A tyrosine on a loop of the target, a YbaY family lipoprotein from Chromobacteriaceae, marks this binding site, along with a nearby strand whose backbone edge is open for pairing. All structures and outcomes described here are computational predictions of the interface, not measurements.

Target sequence: MMHDLARRLLIAGATVWLAACASTGHYQPATVSGQVISPVALPAATTAVQIRLLDVSRDGAPARLLAEQTLERPARFPAPFSLIYDRQAVKSDGHYQLEVEIFVDGQLRLQSPHAAPVDLSAAHPVAAIEVKMLGVK

Starting minibinder, 74 residues: MDELDNVPQSQKIRLEDGSYLHIYRWAMPVPGTDYTIEGEVQILFERDTVSMAEVRRELRRNMREALAAFLAAQ

The predicted pose of the binder on its target:
Amino acid sequence: MMHDLARRLLIAGATVWLAACASTGHYQPATVSGQVISPVALPAATTAVQIRLLDVSRDGAPARLLAEQTLERPARFPAPFSLIYDRQAVKSDGHYQLEVEIFVDGQLRLQSPHAAPVDLSAAHPVAAIEVKMLGVK
Amino acid sequence: MDELDNVPQSQKIRLEDGSYLHIYRWAMPVPGTDYTIEGEVQILFERDTVSMAEVRRELRRNMREALAAFLAAQ
């Protein structure tokens, strides 16, 4: 871990990391990759992007959050994301959607206008999600 | 920048048993150098509803305990 593409060193006394409460071997990580596209320039210093994977398999029941990634102060848009979920929590006959929200100065300012269905059975699920200004007026 | 690992981020992952694994990954520059300190913390919660204040409190507690345990093992 001492050398990588950026010639940057991980200097935190490597032994100061918190012990993981759960081994990564207790779940099967899988990813949904993609980009979040904003129609407007956003102030990087105060912008946060939230990508959520929802289980909407049960009609009449609230959507269940399977995974959420938050990107604080993304360097640019399109903002790349790699959402991690547990494959063991996914049912073969389930229905899943992605939602994206963008917060500026702690306030929700943009969101995806439609939940985006995602096929988690694909070998490499990929999404490009465009958000829109909240059109409350 | 196209490098996802250079963006402060967190993940919340629902596990099969209904618990949630929180992964915080962050990076910050080291003053006076061209180096960056990077860190990752994983915390397991039993519920999906956890305030950010509670997350930060648990993070600080776990970091303090882990450091103490490491120092004691020297």
């Amino acid at each position: 871990m001492m050398h990588d593409l950026a010639r940057r060193l991980l200097i935190a006394g490597a032994t100061v990391w918190l012990a993981a409460c759960a081994s990564t071997g207790h779940y099967q990580p899988a990813t949904v990759s993609g980009q979040v596209i904003s129609p407007v320039a956003l102030p990087a210093a105060t912008t946060a992007v939230q990508i959520r994977l929802l289980d909407v398999s049960r009609d009449g029941a609230p959507a269940r959050l399977l995974a959420e990634q938050t990107l604080e102060r993304p360097a640019r848009f399109p903002a790349p994301f790699s959402l991690i979920y547990d494959r063991q929590a996914v049912k073969s006959d389930g229905h899943y959607q992605l939602e994206v929200e963008i917060f500026v100065d702690g306030q929700l300012r943009l969101q995806s206008p439609h939940a985006a269905p995602v096929d988690l059975s694909a070998a490499h699920p990929v999404a490009a999600i465009e958000v829109k200004m909240l059109g409350v007026k | 920048m196209d490098e996802l690992d250079n963006v402060p981020q967190s993940q919340k992952i629902r596990l099969e048993d209904g618990s949630y694994l929180h992964i915080y990954r962050w990076a910050m520059p080291v003053p006076g150098t061209d180096y960056t300190i990077e860190g990752e913390v994983q915390i397991l919660f039993e519920r999906d509803t956890v305030s950010m204040a509670e997350v930060r409190r648990e993070l600080r507690r776990n970091m303090r305990e882990a450091l103490a345990a490491f120092l004691a093992a020297q």

The binder's first strand runs antiparallel to that edge, with P8, S10, K12 and R14 making backbone hydrogen bonds to target E72, T70, E68 and L66. The intervening side chains also meet the target: binder Q11 lies against Q69 and I84, while I13 and L15 join L21 of the second strand around the tyrosine, Y27. Each round mutates the working design, the best sequence so far, and is compared with it.

Round 1 makes P8→K, and predicted binding is improved. Both residues pair through their backbone with target E72, but the binder shifts, and its E3 gains a salt bridge to target R73 while also nearing the like-charged E72. Removing proline's rigid ring plausibly lets this end of the strand settle better. K8 is carried forward.

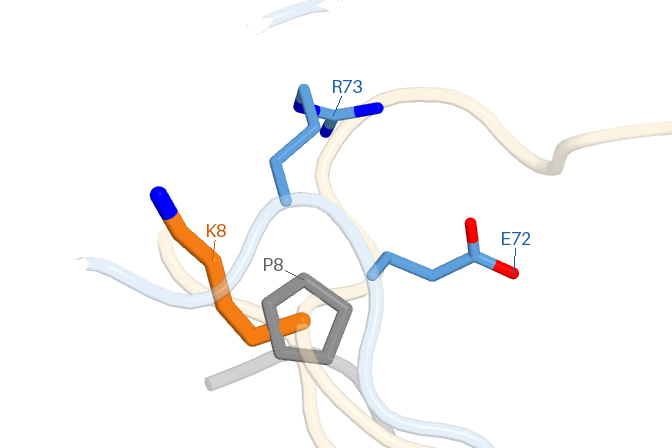
P8→K beside target E72 and R73, with the old side chain in gray, the new one in orange and target residues in blue. Only one of the repeated predictions is pictured each time, with dashes for its possible hydrogen bonds; the description keeps to bonds found in a majority of the models.

Round 2 combines Q9→E/Y35→D/T36→I, which the calculation favors. On the first strand, E9 keeps the glutamine's hydrogen bond to target Q69 and its contact with L71, and now packs against Q69 too. Binder loop position 35 makes no lasting contact either way, while I36 on the third strand begins to graze target R7. No single mutation can take the credit, and all three enter the working design.

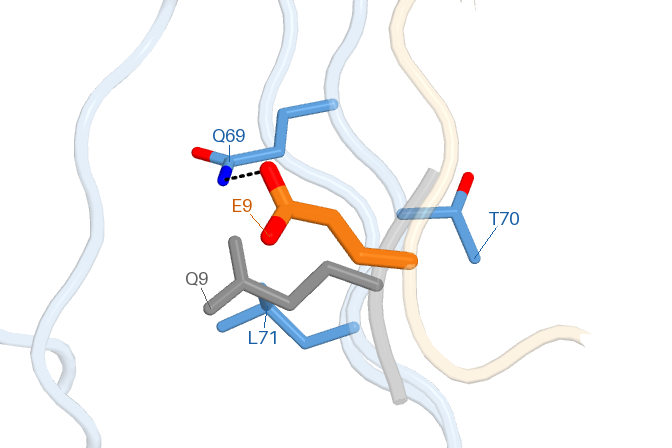
Q9→E with target Q69, T70 and L71.

In round 3, E16→P/D35→Q/E38→Y is predicted to be damaging. P16, in the loop after the first strand, still rests on target Q88 but loses the backbone hydrogen bond to D86, as might be expected of a residue with no amide hydrogen. Binder L15 also leaves D86. Y38 gives up the third strand's salt bridge to target R8, and position 35 stays unengaged. Either polar loss could matter, and the set is discarded.

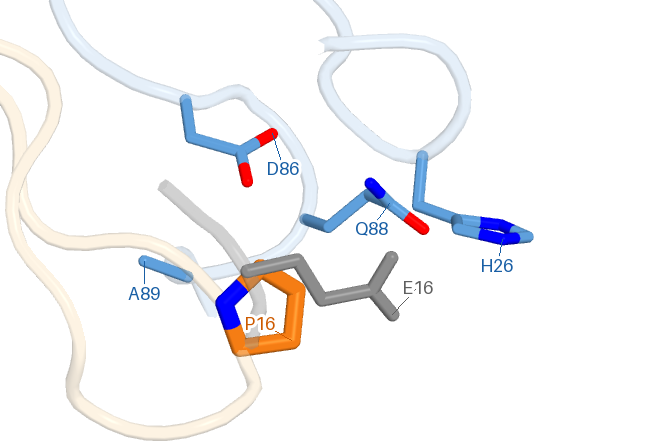
E16→P near target H26, D86, Q88 and A89.

Round 4 tries Q11→T/Q42→W/L44→H, and predicted binding is reduced. Q11 packs against target Q69 and I84 and hydrogen-bonds to the backbone of S82 and I84, whereas threonine only brushes this patch. On the third strand, W42 finds target C21 and H44 has no stable partner. Lost reach at position 11 is a likely cause, though it is not isolated. The working design stands.

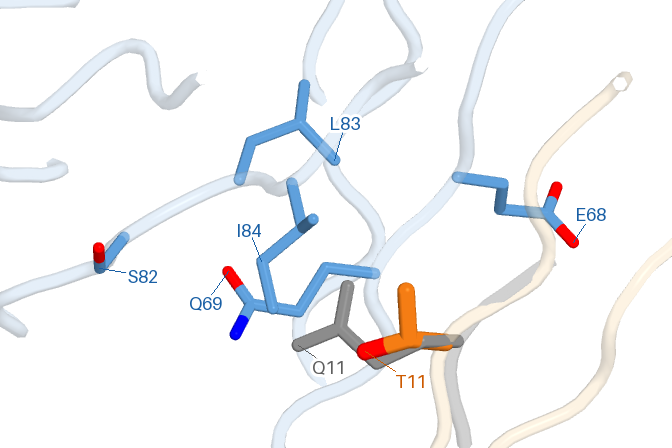
Q11→T among target E68, Q69, S82, L83 and I84.

S10→T, in round 5, is disfavored by the calculation. The backbone pairing with target T70 survives, but the neighbors suffer: binder K8 loses its hydrogen bond to E72, and E9 lets go of target Q69 and approaches the negative E68. Threonine usually suits a strand, yet here its extra methyl group may disturb how the two strands align. S10 stays.

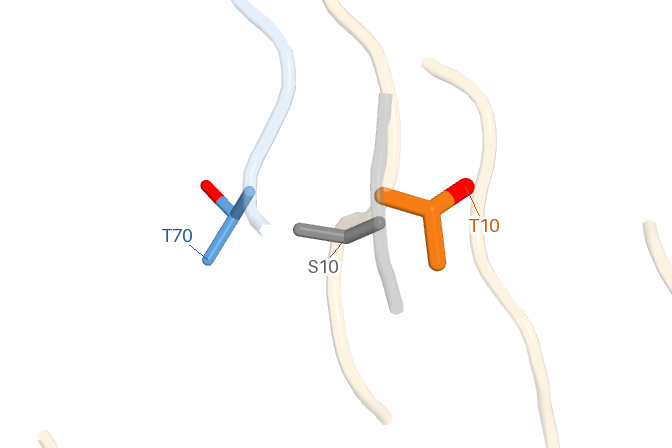
S10→T opposite target T70.

Round 6 introduces Q11→F, which is predicted to be advantageous. The ring retains the packing against target Q69 and I84, though it cannot make glutamine's hydrogen bonds. A broad nonpolar face over I84 probably repays that loss, since polar groups must shed water before they can pair. Elsewhere, binder E9 stops packing against Q69, and D5 gains a backbone hydrogen bond to target R73, a bond also seen in the disfavored rounds 3 and 4. F11 joins the working design.

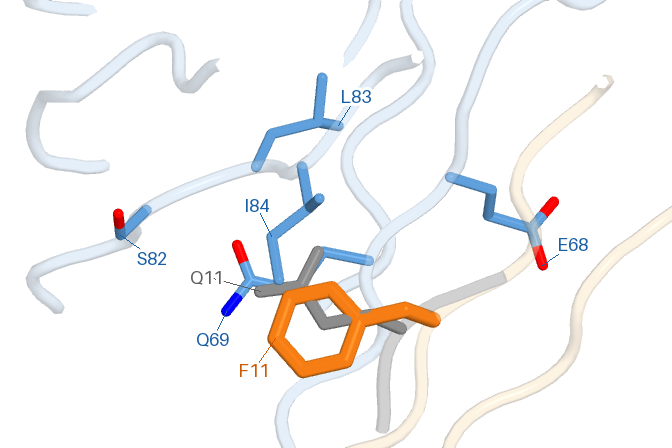
Q11→F with target E68, Q69, S82, L83 and I84.

With E40→Q in round 7, predicted binding is essentially unchanged. This third-strand residue skims target G13 and A14 as glutamate, and A14, T15 and V16 as glutamine. Binder L44 picks up target C21 as L15 leaves T24. Charge seems to matter little at so light a contact, and E40 is retained.

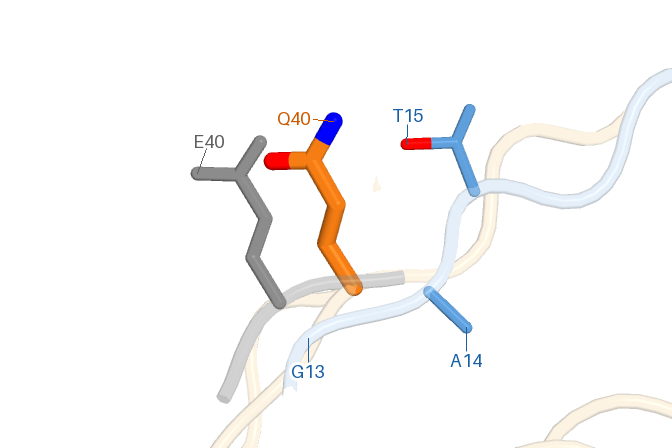
E40→Q alongside target G13, A14 and T15.

Round 8 tests L21→I, and the mutation is predicted to be tolerated. Both isomers reach from the second strand to target Y27, which suggests that this contact accepts either branching pattern in an aliphatic side chain. With no clear gain, L21 stays.

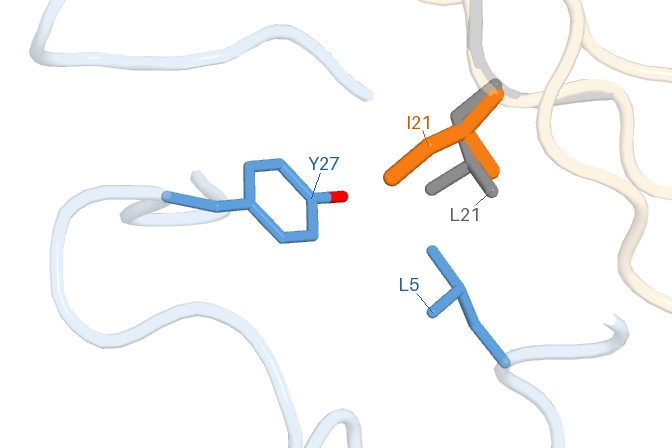
L21→I near target L5 and Y27, with the old binder superimposed on the new pose.

S19→T in round 9 leaves predicted binding about the same. Neither side chain engages the target from this second-strand position. Binder Y20 and D35 gain hydrogen bonds to the backbone of target L65 and R8, and L15 loses target T24, with no evident net effect. The mutation is not kept.

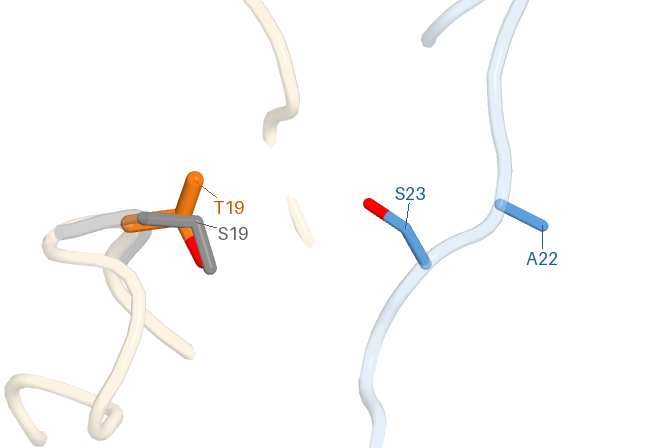
S19→T with target A22 and S23.

Round 10 makes M52→E, which the calculation neither favors nor disfavors. The position lies on the binder's helix, away from the target, so even exchanging a nonpolar side chain for a charged one alters no contact. M52 remains.

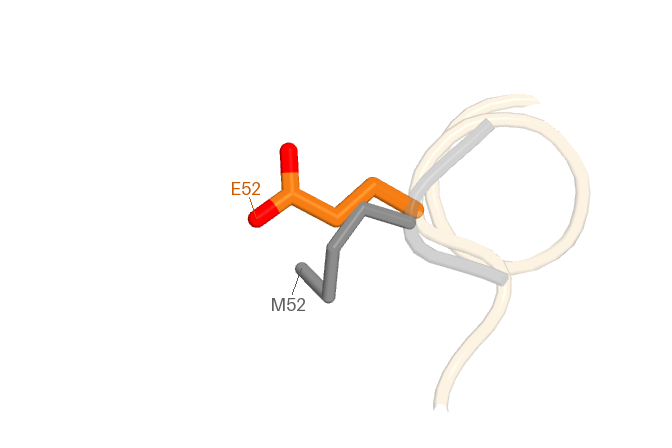
M52→E, with no target residue close enough to draw.

In round 11, H22→F sharply reduces predicted binding. Neither residue holds a contact with the target, yet the binder moves, and both L15 and L44 come away from target T24. These contacts do not readily explain so large a drop. The phenyl ring may alter packing around the binder's own second strand, and H22 is retained.

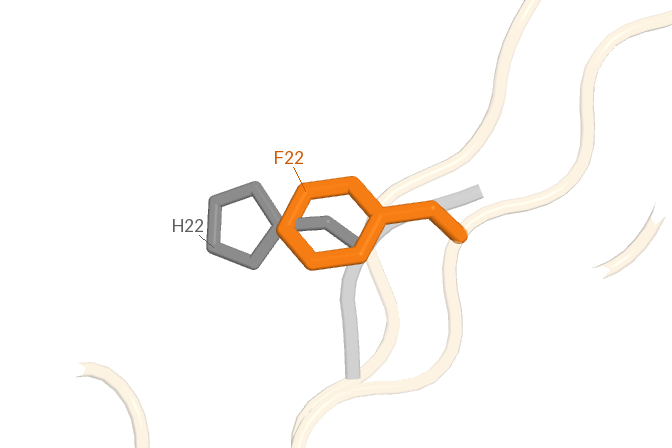
H22→F, with no target residue within drawing range.

Round 12 brings F11→Q/D35→Q/L44→A, a set strongly disfavored by the calculation. Q11 recovers its hydrogen bonds to the backbone of target S82 and I84, Q35 loses a faint contact with target R7, and A44 no longer reaches T24, which binder L15 also leaves. A new salt bridge from binder K12 to target E68 does not compensate. Undoing round 6 probably explains part of the loss, but the shares of the other mutations are unknown. None is kept.

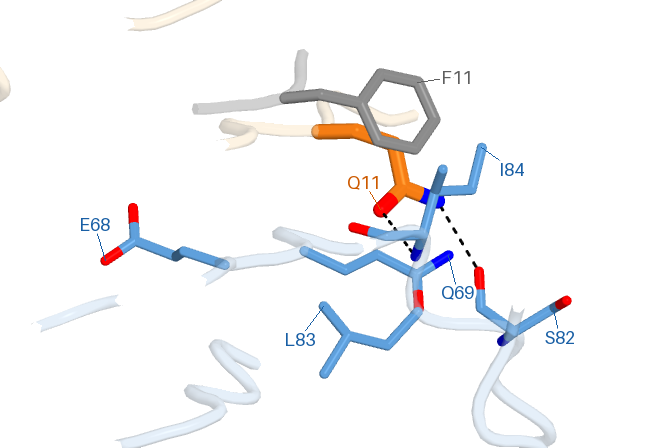
F11→Q beside target E68, Q69, S82, L83 and I84.

Q42→E, in round 13, is predicted to be neutral. Glutamine on the third strand only grazes target V16 and W17, and glutamate makes no persistent contact, so little appears to depend on that touch. The working design keeps Q42.

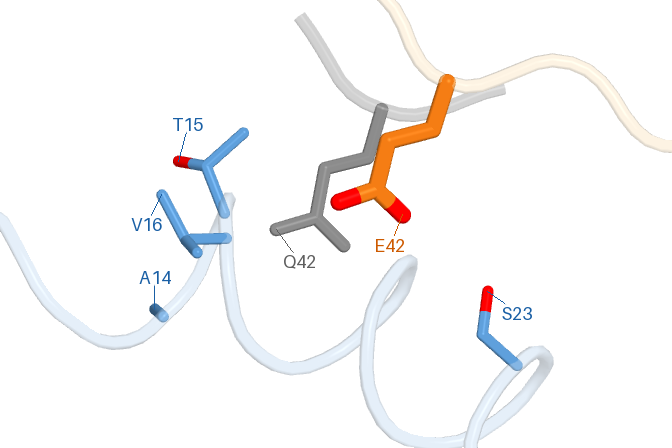
Q42→E near target A14, T15, V16 and S23.

Round 14 applies F11→S/I13→L/L44→S, and predicted binding is greatly reduced. S11 loses target I84 and scarcely reaches E68 and Q69. L13 preserves the contacts with target Y27, I84, Y85 and D86 and adds A67, while S44 drops T24. The binder's N-terminus also rearranges: D5 and V7 release target R73, and M1 settles on A48 and F103. Shrinking position 11 is the leading suspect, consistent with round 4, though the mutations are not separated. The set is discarded.

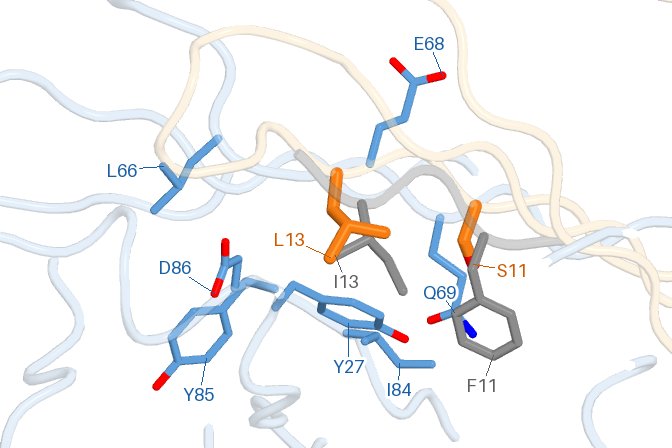
I13→L and F11→S amid target Y27, E68, Q69, I84, Y85 and D86.

In round 15, K8→F/I13→K/I36→F is predicted to be severely damaging. F8 keeps the backbone pairing with target E72. K13 still lies against target Y27 and I84 but loses Y85 and D86, and F36 forfeits the backbone hydrogen bond that I36 now makes with target R7. Binder K12 again bridges to target E68. Placing a charge in the largely nonpolar patch around position 13 is probably costly, although the other changes may contribute. The working design is unaltered.

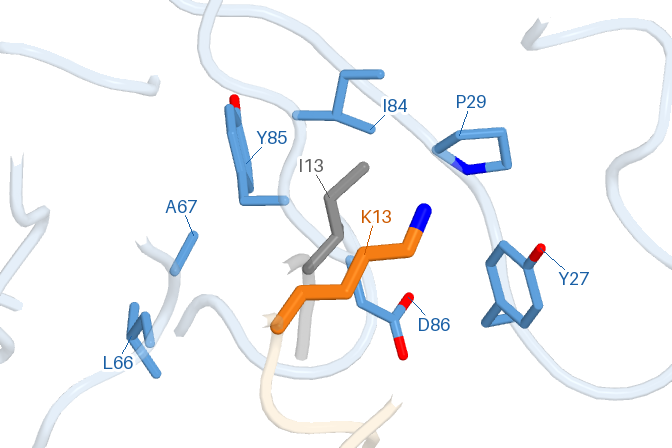
I13→K surrounded by target residues including Y27, I84, Y85 and D86.

Round 16 makes L44→M, with predicted binding practically unchanged. Methionine does not keep leucine's contact with target T24, and binder L15 loses it as well. Those contacts therefore look dispensable, making them a poor explanation for the large drops in rounds 11, 12, 14 and 15. L44 stays.

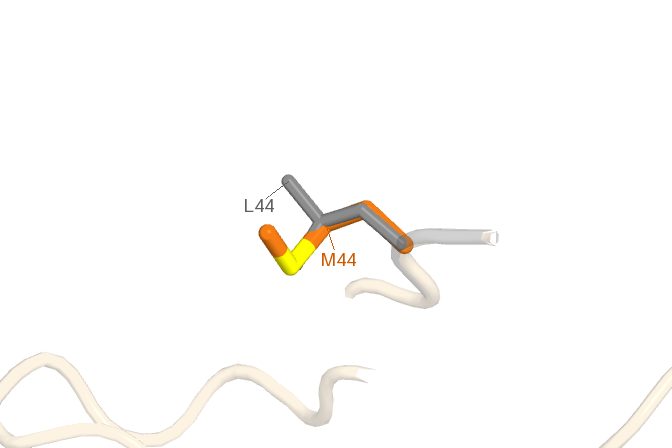
L44→M, with the old binder superimposed on the new pose and no target residue near enough to draw.

The best design overall is the one from round 6, carrying P8→K/Q9→E/Q11→F/Y35→D/T36→I. Its predicted binding is greatly improved over the start, and its interface is modelled with confidence.

Final sequence: MDELDNVKESFKIRLEDGSYLHIYRWAMPVPGTDDIIEGEVQILFERDTVSMAEVRRELRRNMREALAAFLAAQ

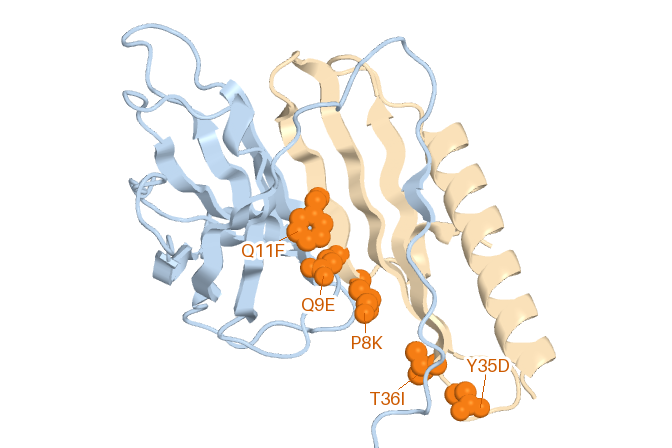
The whole final complex, with the target in pale blue, the binder in pale orange and the side chains that differ from the start as orange spheres.

Against this target, the predictions favor a binder strand that pairs through positions 8, 10, 12 and 14 with the edge from E72 to L66. Lysine is preferred to proline at 8, and serine to threonine at 10. The side chains between them should cover target I84 and Y27: phenylalanine is the best residue tried at 11, supported by aliphatic residues at 13 and 15 and either leucine or isoleucine at 21. Around this center, the favored design keeps polar links from binder E9 to target Q69, from the E16 backbone to D86, from the I36 backbone to R7 and from E38 to R8.

The predictions argue against phenylalanine in place of binder H22, despite its lack of target contact. They also caution against a small residue at 11, lysine at 13, proline at 16 and loss of the acid at 38, although each was seen only alongside other mutations. Binder positions 19, 40, 42, 44 and 52 accept the single substitutions tried, with no predicted benefit.